# Minibinder variants against a SMODS nucleotidyltransferase

The target is a bacterial SMODS domain-containing nucleotidyltransferase.

Target sequence: MSKRYGRITKALNQYFYNLDSKTANSLQVGSYGRFTGIRGISDLDMLYFLPATAWPRFRDRQSYLLQVVKTEIKKTFKNTDIRGDGQVVVVKFKNQEVEVVPVFSNEDGTFTYPDT

Starting binder: SFLDLTPEEYIEFGREIVAGSDSPRAQRILRRFERRVRRAGRESGSRSAFQRAAIEIVANFLMALQ

This is the structural model for those sequences.
Amino acid sequence: MSKRYGRITKALNQYFYNLDSKTANSLQVGSYGRFTGIRGISDLDMLYFLPATAWPRFRDRQSYLLQVVKTEIKKTFKNTDIRGDGQVVVVKFKNQEVEVVPVFSNEDGTFTYPDT
Amino acid sequence: SFLDLTPEEYIEFGREIVAGSDSPRAQRILRRFERRVRRAGRESGSRSAFQRAAIEIVANFLMALQ
Repeated sequence: MSKRYGRITKALNQYFYNLDSKTANSLQVGSYGRFTGIRGISDLDMLYFLPATAWPRFRDRQSYLLQVVKTEIKKTFKNTDIRGDGQVVVVKFKNQEVEVVPVFSNEDGTFTYPDT
Repeated sequence: SFLDLTPEEYIEFGREIVAGSDSPRAQRILRRFERRVRRAGRESGSRSAFQRAAIEIVANFLMALQ
């Protein structure tokens, strides 16, 4: 479970930050679902926070953002089915799906998700 | 899916995360989260627009609580 989150995070950190980290810039939302018991929350497993400097590339290009995120995760999980689906990237492991939501860090410490 | 939650379900999520805390800061963050979720629920013209707003609102909420 957490090993796959770390490998996804590392792949994105290498691409977006040139950073070798399995933990930076991500938040595992699935752990909150275990505490709350809210139905449906178990399907969103993580947020990933892109740097503010990437915003001009992806603003108003939500589908392109998902395509880039999918491509970069695929480099680590070459034999895994990965799809953009609505607002998320879904990584379809044999026994599990991991939903990854990319979101942008703003310079003021807030976060933004692009329009279509 | 987490993105399929209604405004009321997002509010329940926020309340459960803050549950057991009397911190004035955490309660302020929760109240802001609730207001923003309700506003997005009223103002979004489509399900996908609400989902995009909810992602921002949830990300800001969780990171503020860190």

Every structure and binding outcome here comes from computation, not experiment.

## The N-terminal loop and the helical face

Were the binder to carry L3F and R52L, how would it fare against the starting design?

Result: It is predicted to bind far worse. In the binder's N-terminal loop, F3 keeps target V88 but trades Q87 for V101. In helix 3, L52 still touches target Y113 but loses arginine's contact with target Q87 and its salt bridge to D115. The missing charge may matter, though either mutation could be responsible.

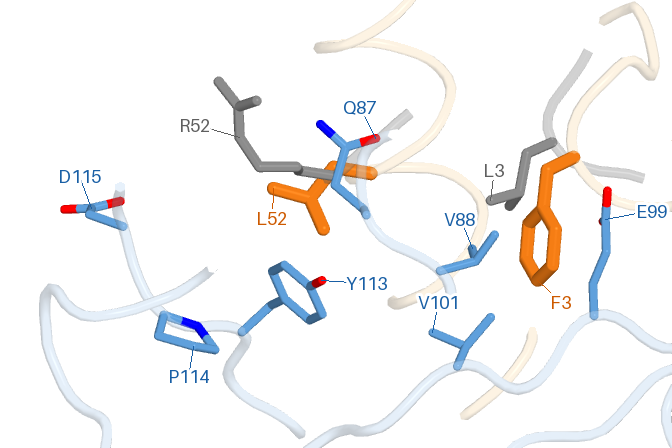
R52L and L3F near target Q87, V88, V101, Y113 and D115, with old side chains gray, new ones orange and target residues blue. Each close-up shows one of several predicted models, with close polar atoms joined by dashes; the text goes by what most predictions agree on, which may be fewer bonds.

What effect do E12K and L62N have on binding?

Result: Strongly unfavourable, in the prediction. Position 12 in helix 1 touches target I38 with either charge. Binder L62 rests against target L27 and Y32, whereas N62 keeps only L27. A polar amide plausibly suits this hydrophobic patch poorly, but the charge reversal may also contribute.

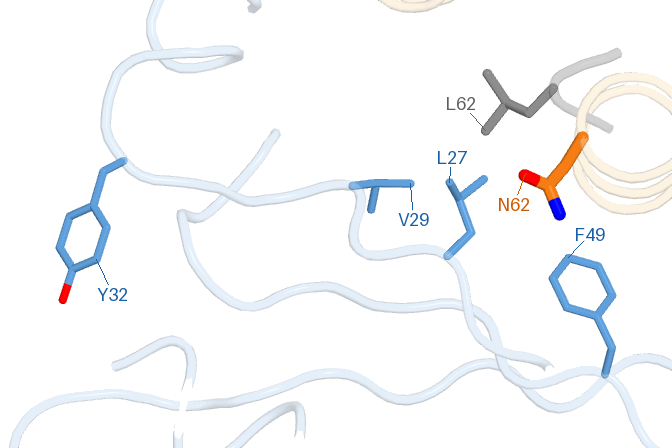
L62N beside target L27, V29, Y32 and F49.

## Helix 3 and the target strand

True or false: with E56R, the binder is expected to bind less well than the starting design?

Result: True, much less well. Binder E56 lies against target T112 and Y113 and hydrogen-bonds to the Y113 backbone. The variant cannot be placed reliably on the target. Arginine's side chain cannot accept a hydrogen bond as glutamate's does, which may explain the loss.

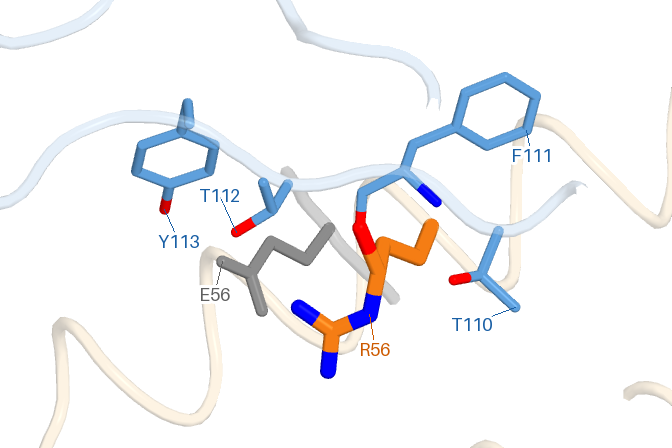
E56R near target T110, F111, T112 and Y113.

How do S1V and E56I affect binding strength?

Result: Predicted strength falls sharply. Binder V1 touches target E99 without serine's hydrogen bond. Binder I56 contacts target F111, T112 and Y113, but the bond to the Y113 backbone disappears, as does binder N60's bond to target F111. Extra nonpolar contact apparently does not make up for these polar links.

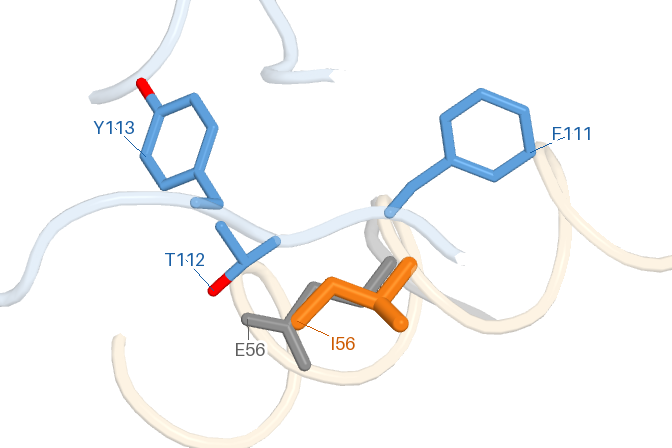
E56I beside target F111, T112 and Y113.

What follows from S48E and N60H?

Result: Decline, predicted to be large. Binder S48 only grazes target Q87, while binder N60 meets target T110 and F111 and hydrogen-bonds to the F111 backbone. No dependable bound arrangement emerges for the variant. Histidine's ring may fit poorly against the strand, though the mutations are not separated here.

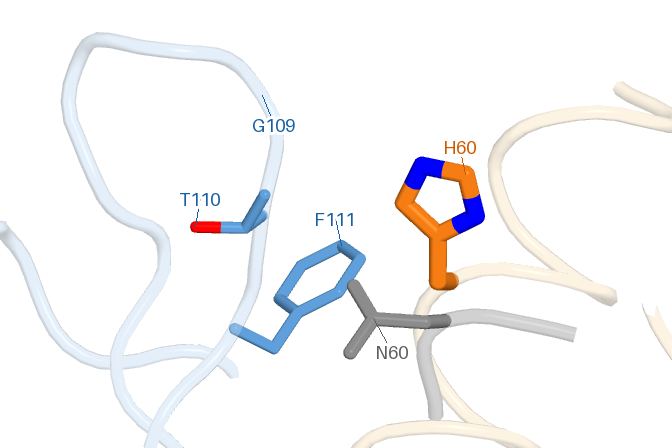
N60H near target G109, T110 and F111.

How would a binder carrying only N60L compare with the starting design?

Result: Its predicted binding is far worse, and its position on the target is uncertain. Leucine is close to asparagine in size but lacks the amide that reaches the target F111 backbone. Together with the histidine variant, this suggests a preference for a compact polar side chain.

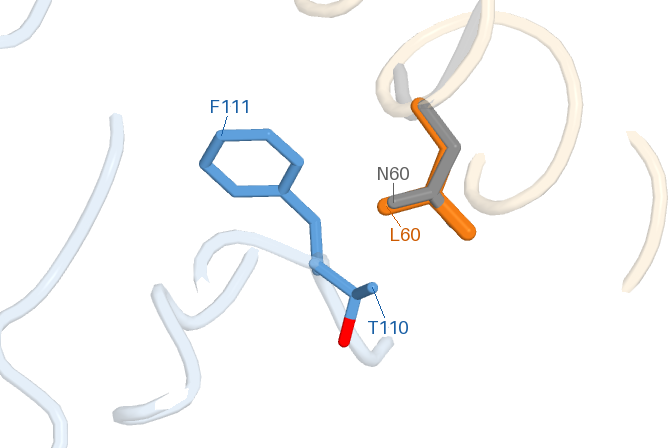
N60L, overlaid on the earlier design's pose, beside target T110 and F111.

How would you characterise the effect of R52V with E56F?

Result: Unfavourable; computed binding suffers greatly. The mutations remove the groups that form the salt bridge to target D115 and the hydrogen bond to target Y113. Their loss is a plausible cause, but the modelled complex is too uncertain to reveal new contacts.

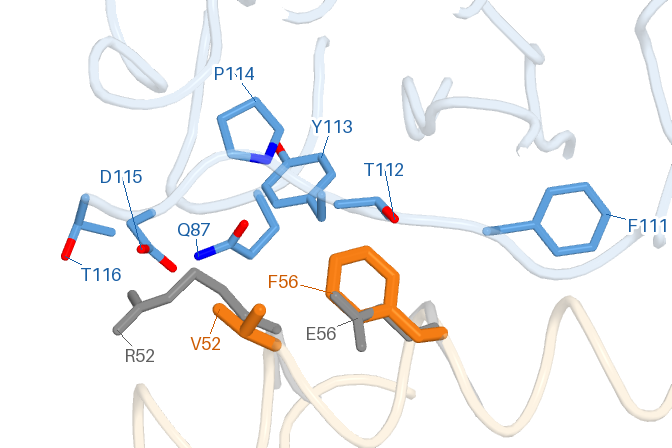
E56F and R52V near target Q87, T112, Y113 and D115.

True or false: S48E with I57V weakens predicted binding?

Result: False; predicted binding improves. This variant becomes the best design so far, and both helix 3 mutations carry forward. Binder E48 only brushes target Q87, as serine does, and position 57 has no stable target contact before or after. Binder Q66 even loses its hydrogen bond to target Y32, so the contacts do not explain the gain. Since S48E is tolerated here, N60H looks the likelier cause of that earlier pair's decline.

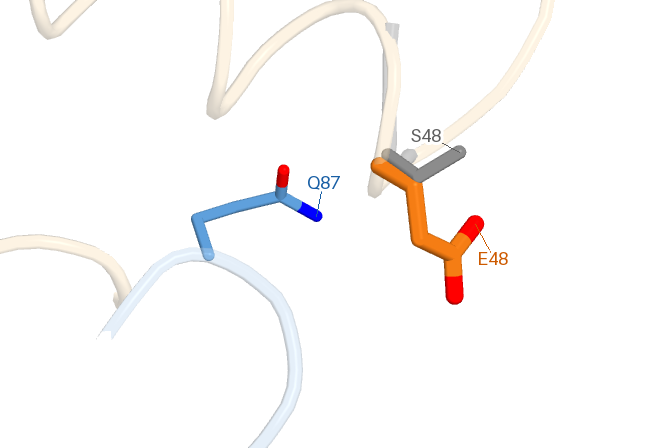
S48E beside target Q87.

## The contact faces of helices 1 and 3

What does I17F do to binding strength, relative to the best design so far?

Result: Predicted strength decreases. In helix 1, I17 rests on target Y32, while F17 meets target F35 instead. Binder F13 and E16 gain contacts, but binder S1 and F2 lose their backbone hydrogen bonds to target G40. The larger ring may shift how the helix and loop sit.

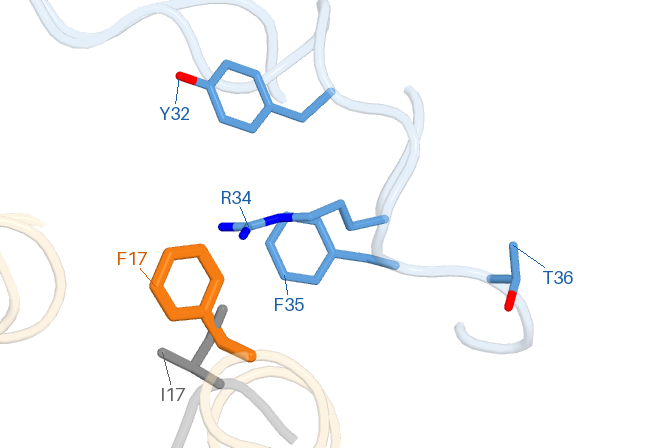
I17F among target Y32, R34, F35 and T36.

Which word describes the consequence of E12D with I55L?

Result: Decline, and a steep one in the prediction. The shorter binder D12 scarcely reaches target I38, which glutamate contacts. Binder I55 nestles among target Q87, V101, V103 and Y113, but L55 retains only Y113. Isoleucine's branching may matter as much as its hydrophobicity, although E12D could share the blame.

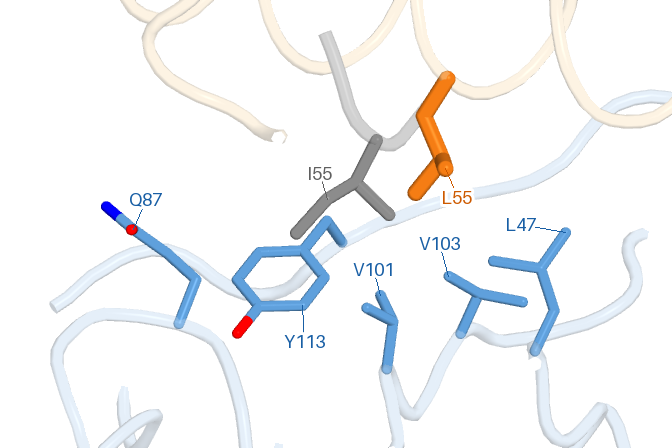
I55L among target Q87, V101, V103 and Y113.

Were the binder to carry E56F and A59L, how would it fare against the best design so far?

Result: Far worse, by prediction, with no trustworthy placement on the target. Binder F56 cannot make glutamate's hydrogen bond to target Y113. Binder A59 sits against target V103 and F111, where leucine may be too bulky, but neither mutation is tested alone.

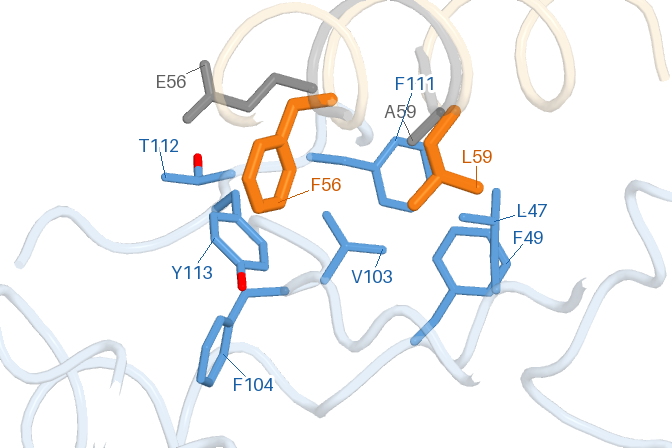
E56F and A59L, overlaid on the earlier design's pose, near target V103, F111, T112 and Y113.

What is the effect of E56R with L62I?

Result: Very unfavourable for modelled binding. Binder R56 forms a salt bridge with target E107 but gives up glutamate's contacts with target T112 and Y113. Binder I62 keeps target L27 and loses Y32. The new charge pair seemingly cannot offset the losses, consistent with the result for E56R alone.

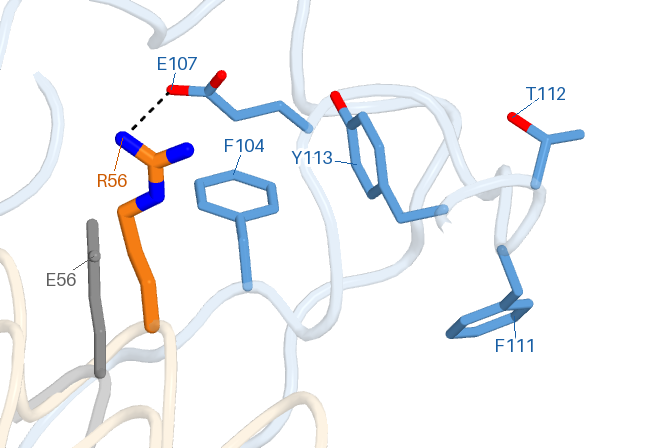
E56R near target E107, F111, T112 and Y113.

True or false: with I17K and A59E, predicted binding falls below that of the best design so far?

Result: True, by a wide margin. Binder I17 normally touches target Y32, and binder A59 touches target V103 and F111. The variant has no reliable binding mode. Placing charges against these largely nonpolar surfaces is probably costly, though each mutation's share is unknown.

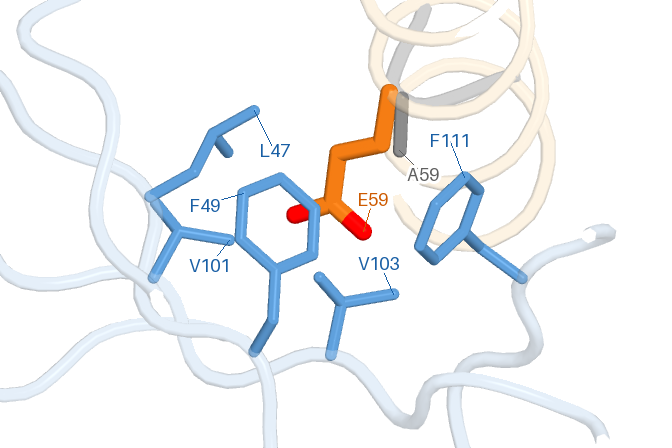
A59E, overlaid on the earlier design's pose, near target F49, V103 and F111.

What impact do I17V and I55S have on binding strength?

Result: Computed strength drops greatly, and the new contacts cannot be established. Valine offers less surface to target Y32, while serine removes most of the hydrocarbon that meets target V101, V103 and Y113. Reduced packing at either site could account for the drop.

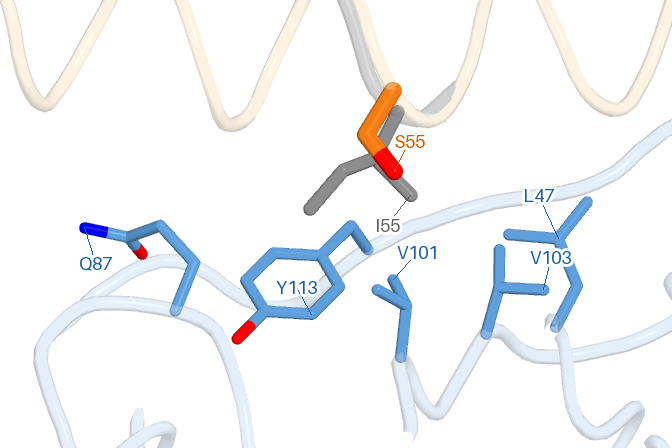
I55S, overlaid on the earlier design's pose, near target Q87, V101, V103 and Y113.

## The margins of the interface

What is the binding consequence of E9Q?

Result: None; predicted binding is about the same, and the mutation is not kept. In helix 1, E9 forms a salt bridge with target R39, whereas Q9 merely skims target I38. Binder S1 also loses hydrogen bonds to target G40 and E99. These links appear dispensable here, so similar losses in earlier variants may not explain their declines.

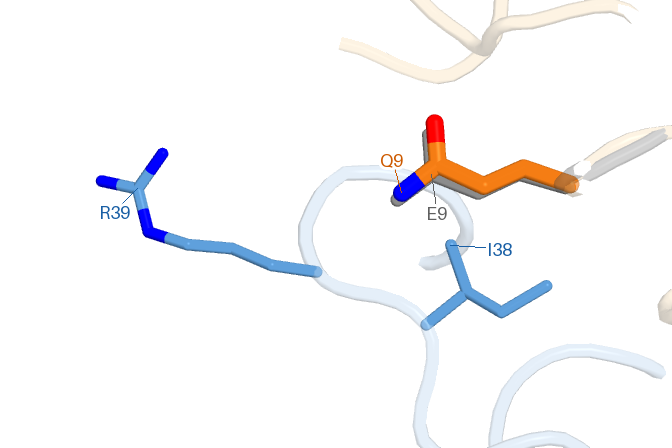
E9Q beside target I38 and R39.

Were the binder to carry V58I, how would it compare with the best design so far?

Result: It is predicted to bind better, and the mutation is kept. Neither side chain at this helix 3 position steadily touches the target. Binder L62 gains target V29, while binder A59 loses target V103, binder N60 loses target T110, and binder S1 loses its backbone bond to target G40. The extra carbon may adjust the binder's internal packing, but the contacts leave the cause open.

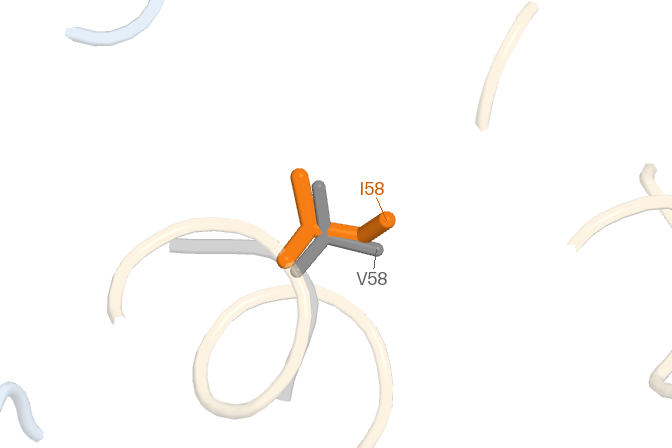
V58I, with no target residue close enough to be drawn.

## The whole interface

The best design overall carries S48E, I57V and V58I. Its modelled interface is confident, and it is predicted to bind far better than the starting design.

Final binder: SFLDLTPEEYIEFGREIVAGSDSPRAQRILRRFERRVRRAGRESGSREAFQRAAIEVIANFLMALQ

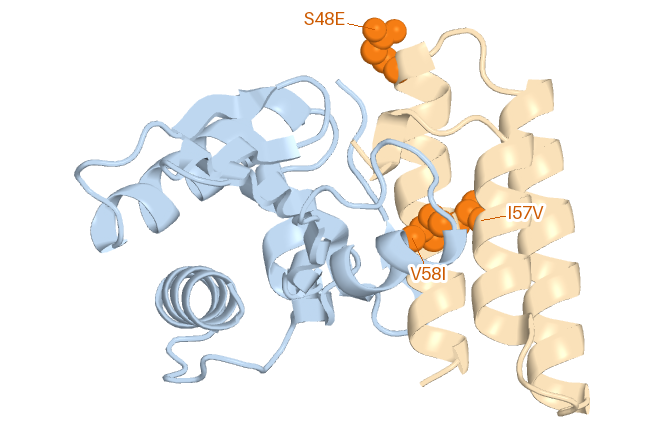
The final complex, with the target pale blue, the binder pale orange and the S48E, I57V and V58I side chains as orange spheres.

The predictions favor preserving the contact face of helix 3. Its nonpolar part needs a branched I55 against target V101, V103 and Y113, a small A59 against target F111, and L62 against target L27, V29 and Y32. Its polar part pairs a positive R52 with target D115, an acidic E56 with the target Y113 backbone, and the compact amide of N60 with target F111. The evidence is most direct for binder E56 and N60, since the others change only in pairs.

In helix 1, the predictions prefer aliphatic I17 on target Y32. Binder F2 and F13 cover target I41, and binder M63 meets target F49 and F111, though these binder positions are never varied.

The predictions argue against a positive or hydrophobic residue at binder position 56, leucine at 60 and phenylalanine at 17. Less certainly, they disfavor bulk or charge at 59 and changes of shape or polarity at 55 and 62. The predicted gains come from helix 3 positions with little or no target contact, while the main contact residues stay unchanged.